The target is a phage protein from Paenibacillaceae: MMNETTGRDEVKAMETQYKAVLAWEAEFAQQIEELSKIEESDKEAYKVANQIIQAWEDRKNIKGKKINLALNANSRRITKLENKLESLGYKFTKQIIDKHNGLWFSAITITKIK

The starting design is a 79-residue minibinder: SSGFSMKNPEFQELLRRFLEILKSGDSQEFYKFLRELIKRARERHDEELMRLAYTFYRIRRAIKNGEDYRPLFEELFYQ

Predicted structure:
Amino acid sequence: MMNETTGRDEVKAMETQYKAVLAWEAEFAQQIEELSKIEESDKEAYKVANQIIQAWEDRKNIKGKKINLALNANSRRITKLENKLESLGYKFTKQIIDKHNGLWFSAITITKIK
Amino acid sequence: SSGFSMKNPEFQELLRRFLEILKSGDSQEFYKFLRELIKRARERHDEELMRLAYTFYRIRRAIKNGEDYRPLFEELFYQ
Repeated sequence: MMNETTGRDEVKAMETQYKAVLAWEAEFAQQIEELSKIEESDKEAYKVANQIIQAWEDRKNIKGKKINLALNANSRRITKLENKLESLGYKFTKQIIDKHNGLWFSAITITKIK
Repeated sequence: SSGFSMKNPEFQELLRRFLEILKSGDSQEFYKFLRELIKRARERHDEELMRLAYTFYRIRRAIKNGEDYRPLFEELFYQ
């Protein structure tokens, strides 16, 4: 027999998943806006920016017994790519922009330094 | 959601437009196309359409990076 507590747990699980979908959609929309600006103005920076985005996507799939090694390697790759992008005159930033409801999504900004 | 398959007329039209844009190499048309899809998906609350837009972006990214894009095209047909 299902009780009120079990029903509330199911509703909370559905709400959490829904918020995760909204966060992912907002992140994708933001990525497209930033990429369109960069591709128009600097194709080399565009390629590096896409490599950084790919590395963050790859990070989401890191699992298994050697997770710490893989996360560390992924982080070093991201840092190397961010440094390369900076040498091209751009700074890549990934930020959490909505912490209010216990869930968040990240905004990607690419700022011209010079 | 509308669900996307080989028989869906909207899917067929979107795929046709995507392929034409890829063939043209026109980056402005590609981002205009993606913005339109993202807007539609958000207005309709259509997660399938949003995933389609994302797959189109990933295919183009793979092509521009010289990577194997064929598995991504296969994703279009197994949803």

The site is a helical surface where the target's nonpolar W24, F28, I32 and L35 lie among acidic E25, E33, E39 and E57. The binder meets it with helices 2 and 3. All structures and binding effects here come from computation, not measurement. Each variant edits the binder's parent sequence, meaning the best design so far.

What does Y57→W, in helix 3, do?

Prediction: The edit is predicted to weaken binding greatly. The tyrosine rests against target F28, I32 and L35 and hydrogen-bonds to N50. Tryptophan is bulkier and lacks the hydroxyl, so it may fit poorly, but this variant yields no reliable structure to inspect.

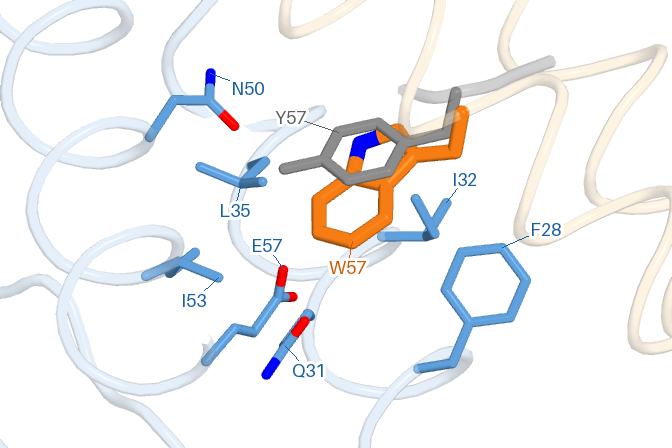
Y57→W, with the old side chain gray, the new one orange and target residues, including F28, L35 and N50, blue. These views use one predicted model apiece and draw its polar contacts as dashes; the text counts only contacts that most of the models share.

How does R61→N, a turn further along, fare?

Prediction: The calculation strongly disfavors it. Arginine lies along target N50 and Q54, hydrogen-bonds to Q54 and forms a salt bridge with E57. The variant cannot be placed with confidence, though a short, neutral asparagine probably cannot replace those contacts.

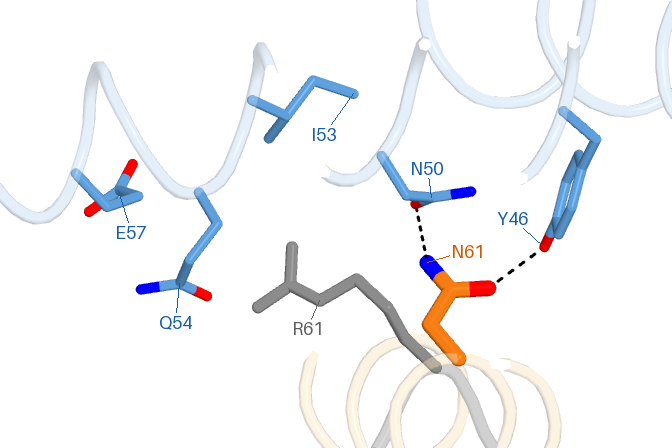
R61→N beside target N50, Q54 and E57.

What about R61→K, which keeps the charge?

Prediction: The predicted effect is strongly negative, and the binding geometry is uncertain. Charge alone seems insufficient: engaging both target Q54 and E57 may take arginine's reach and its broad hydrogen-bonding tip.

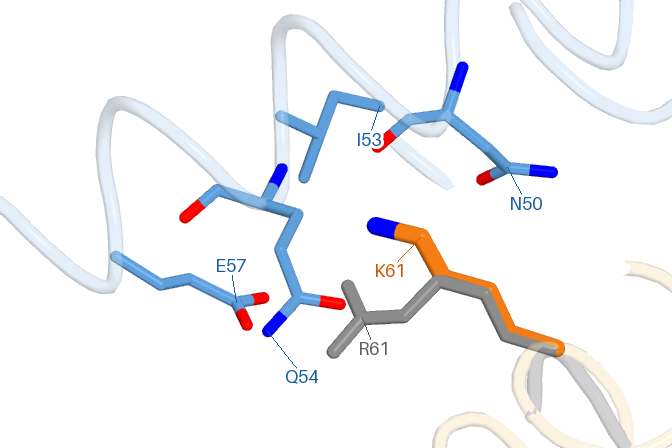
R61→K, laid onto the parent's pose, near target N50, Q54 and E57.

What follows from K64→I, late in helix 3?

Prediction: Binding is expected to stay about the same. Lysine's salt bridge to target E39 and contact with Y46 give way to packing against target K47. The bridge may be dispensable because binder R60 also pairs with E39. The edit is not kept.

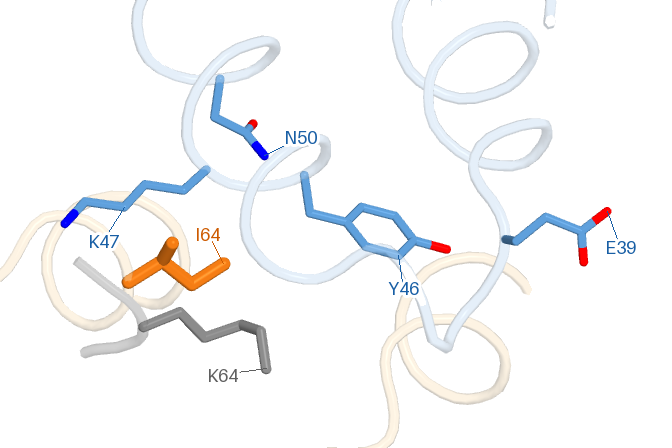
K64→I among target E39, Y46 and K47.

How does the design respond to R35→M in helix 2?

Prediction: Much weaker binding is expected. Methionine touches target I32 and E33, but gives up arginine's salt bridge to E33 and hydrogen bond to S36. Nonpolar contact appears to be a poor exchange at this polar edge.

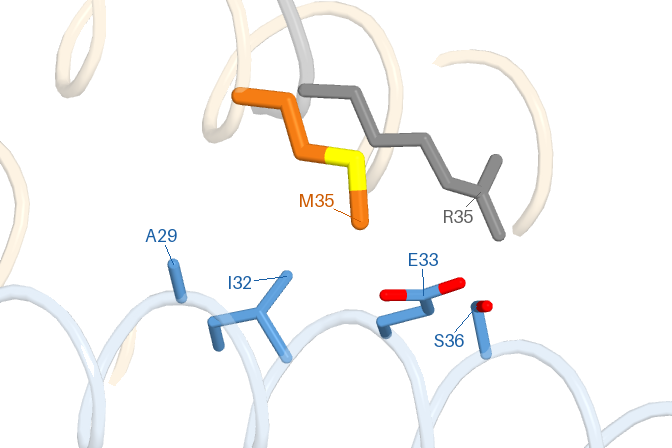
R35→M with target I32, E33 and S36.

What happens with I38→S, also in helix 2?

Prediction: It is predicted to strengthen binding greatly. Isoleucine sits against target F28, A29 and I32, whereas serine touches E25 and F28 and hydrogen-bonds to E25. Binder L34 now reaches target F28, and binder R42 reaches target L22 and E25. Lost are the hydrogen bonds from binder R35 to target S36 and binder R61 to target Q54, plus binder Y57's contact with target I32. A small polar side chain may let the helix settle more favorably around E25. This variant becomes the parent sequence.

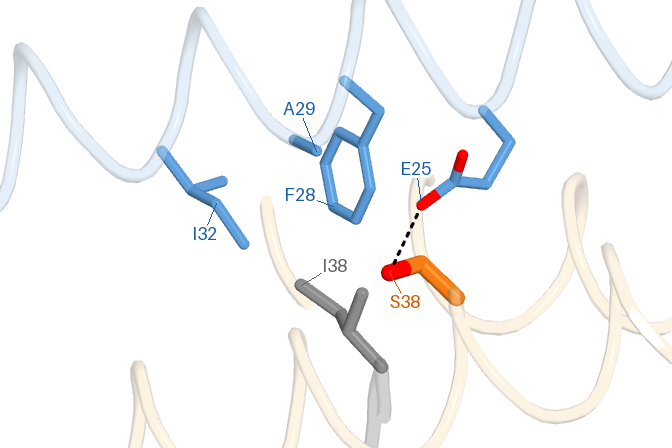
I38→S facing target E25, F28, A29 and I32.

On this parent, what does R61→A do?

Prediction: It is heavily disfavored by the calculation. Alanine makes no lasting target contact, forfeiting the E57 salt bridge and the packing along N50 and Q54. Binder Y31, S38 and R42 also lose contacts, which suggests a shift across the interface.

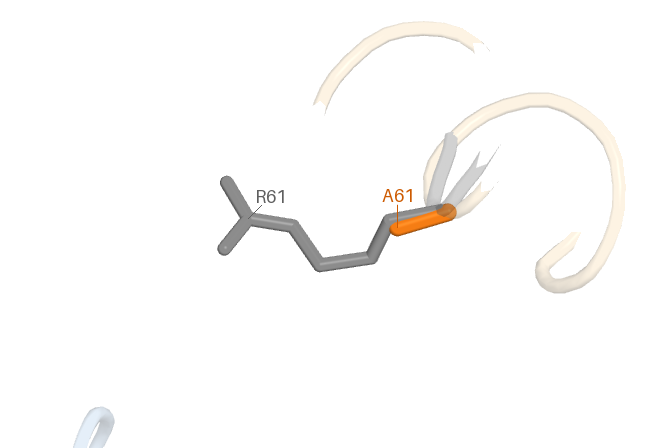
R61→A, with the old binder laid onto the new pose and no target residue near enough to draw.

Does D46→N, in the loop before helix 3, matter?

Prediction: The computed effect is large and negative. Aspartate only grazes target V21, and the variant has no dependable pose, so the contacts do not explain the result. Aspartates often stabilize the start of a helix, which is one possible role here.

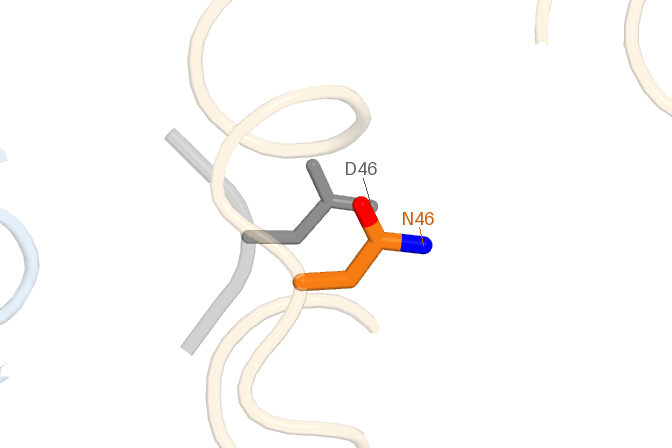
D46→N, with no target residue within drawing range.

What comes of Q28→M, early in helix 2?

Prediction: Modelled binding weakens sharply. Glutamine just brushes target S36 and E40, and the variant's placement is unresolved. Methionine may suit these polar surroundings poorly, but such faint contacts hardly account for the loss.

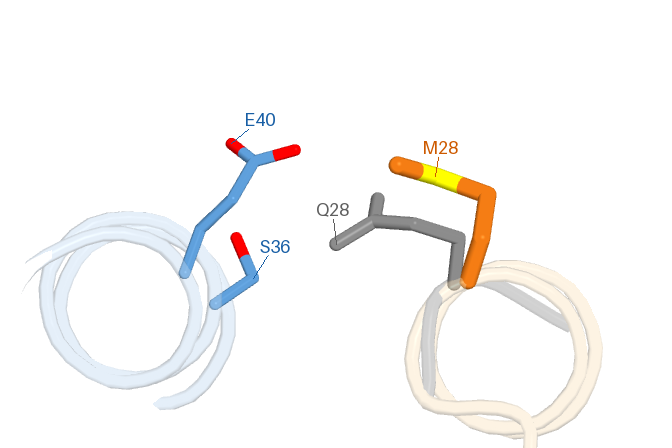
Q28→M, superimposed on the parent's pose, near target S36 and E40.

How does N65→L, at the end of helix 3, compare?

Prediction: The calculation favors it. Leucine keeps asparagine's contact with target K47 and adds Q51, plausibly by lying against the carbon stretches of these polar side chains. Binder E67 gains a hydrogen bond to target Q54, while binder S38 loses its packing with target E25 but retains the hydrogen bond. The parent sequence now carries I38→S/N65→L.

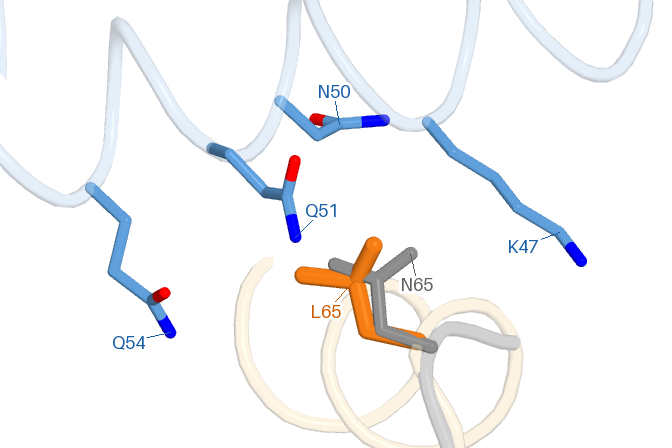
N65→L alongside target K47, Q51 and Q54.

What is the effect of R58→K in helix 3?

Prediction: The predicted effect is neutral. Both side chains only skim target E57, so there is probably little to gain or lose. The parent keeps arginine.

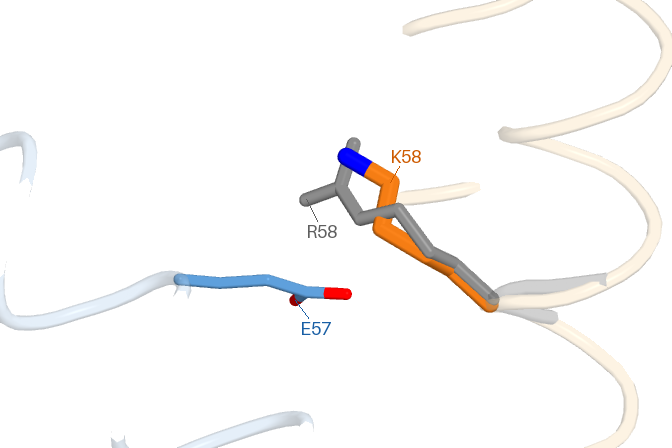
R58→K near target E57.

What does the calculation make of Y57→N?

Prediction: It is strongly disfavored. In the parent, tyrosine covers target F28 and L35 while hydrogen-bonding to N50. No trustworthy pose emerges for asparagine, which is probably too small to do both jobs.

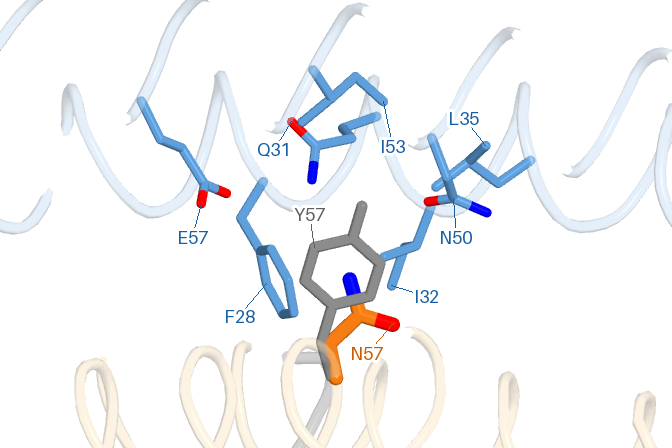
Y57→N, overlaid on the parent's pose, with target F28, L35 and N50.

How does Y57→W behave on the current parent?

Prediction: Binding is predicted to weaken greatly here too. Tryptophan keeps contact with target F28 and L35 but lacks the N50 hydrogen bond. Binder Y31 trades packing on target L35 for E39, and binder L65 picks up target N50. Together, the variants at this position suggest that both tyrosine's size and its hydroxyl count.

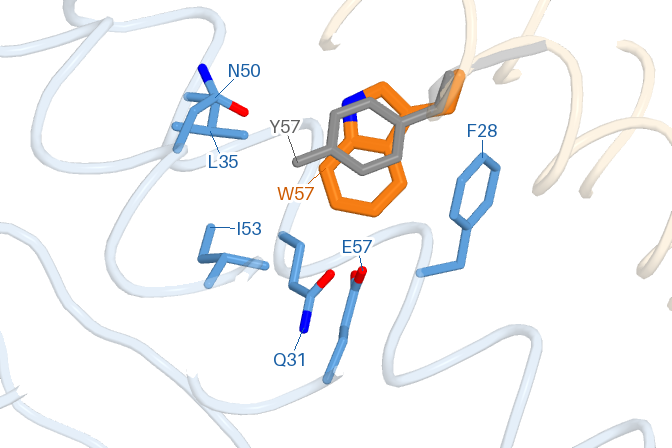
Y57→W amid target F28, L35 and N50.

What if S38→I restores the original residue?

Prediction: The predicted effect is negative. Isoleucine contacts target F28 and A29, and binder Y31 and R35 recover some contacts. However, the hydrogen bond to target E25 disappears, as does the packing of binder L34 on target F28 and of binder R42 on target L22 and E25. This supports the idea that serine helps partly through its neighbors.

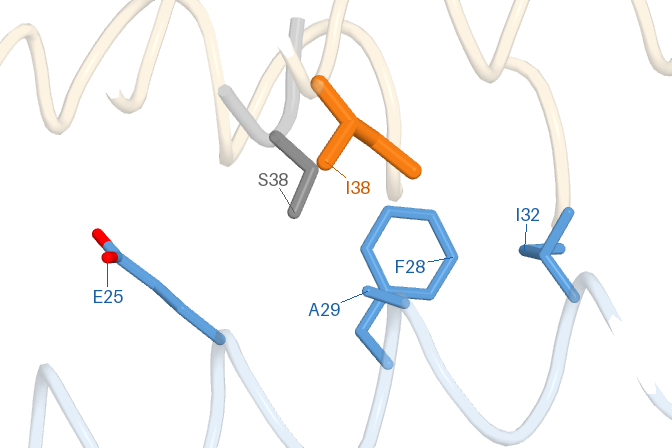
S38→I opposite target E25, F28 and A29.

Where does Q28→E lead?

Prediction: The edit is expected to weaken binding. Glutamine's light touch on target S36 and E40 is lost, and glutamate finds no steady partner. Repulsion from E40 could contribute, but would not explain the methionine result, so the preference for glutamine remains unexplained.

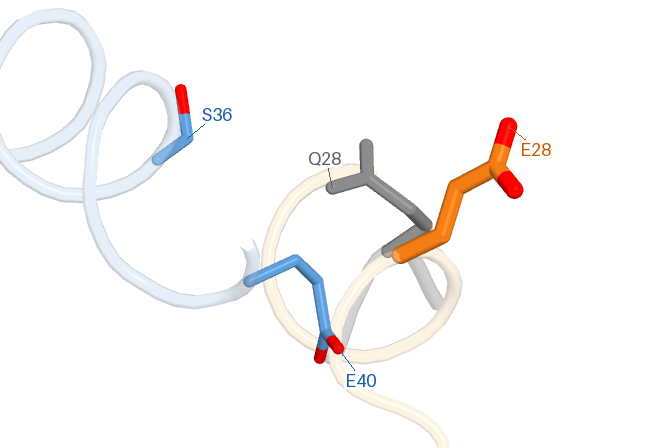
Q28→E near target S36 and E40.

What does E47→P, at the start of helix 3, change?

Prediction: Computed binding is essentially unchanged. Glutamate hydrogen-bonds to target Q17 and touches V21 and W24, while proline retains only V21. Proline is often tolerated in a helix's first turn, and the lost contacts seem to matter little. The edit is not carried forward.

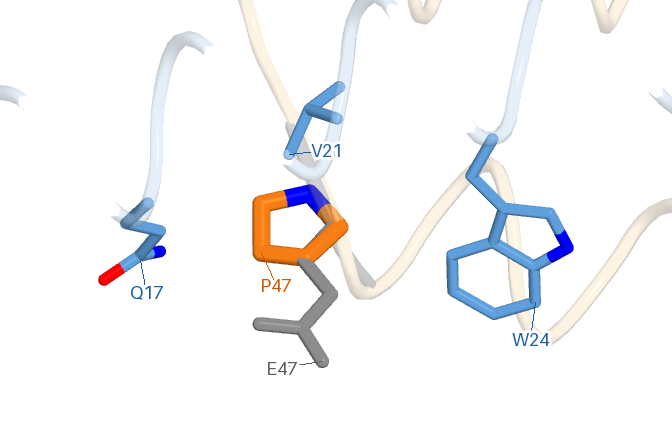
E47→P with target Q17, V21 and W24.

The best design overall is I38→S/N65→L, with a confidently modelled interface and much stronger predicted binding than the start: SSGFSMKNPEFQELLRRFLEILKSGDSQEFYKFLRELSKRARERHDEELMRLAYTFYRIRRAIKLGEDYRPLFEELFYQ

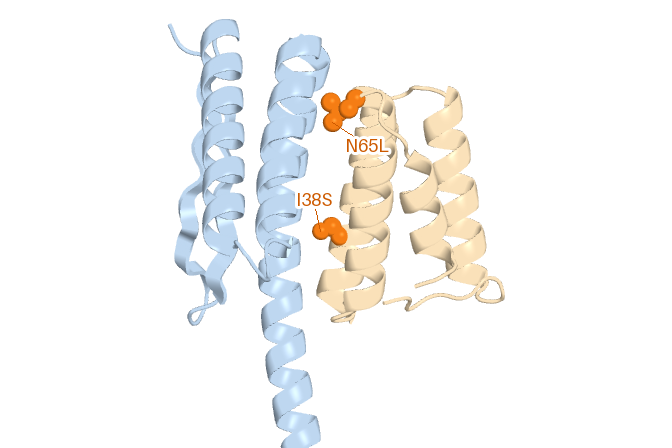
The final complex, with the target pale blue, the binder pale orange and the edited S38 and L65 side chains as orange spheres.

For this target, the predictions favor a nonpolar and aromatic center, with binder Y31, L34, M50, A53, Y54 and Y57 covering target W24, F28, I32 and L35. Of these, only position 57 is varied, and it prefers tyrosine, which combines packing with a hydrogen bond.

Around that center, they favor basic side chains facing the target's glutamates: binder R35, R42, R60 and R61 pair with target E33, E25, E39 and E57, respectively. Binder position 38 does better with a small hydrogen-bond donor facing target E25, and position 65 with leucine against target K47 and Q51. Binder positions 47, 58 and 64 tolerate the replacements tried.

In the binder, the predictions argue against replacing R61, even with lysine, making position 35 nonpolar, returning isoleucine to 38, or exchanging Y57 for tryptophan or asparagine. They also favor keeping Q28 and D46, since a residue with little target contact is not necessarily free to change.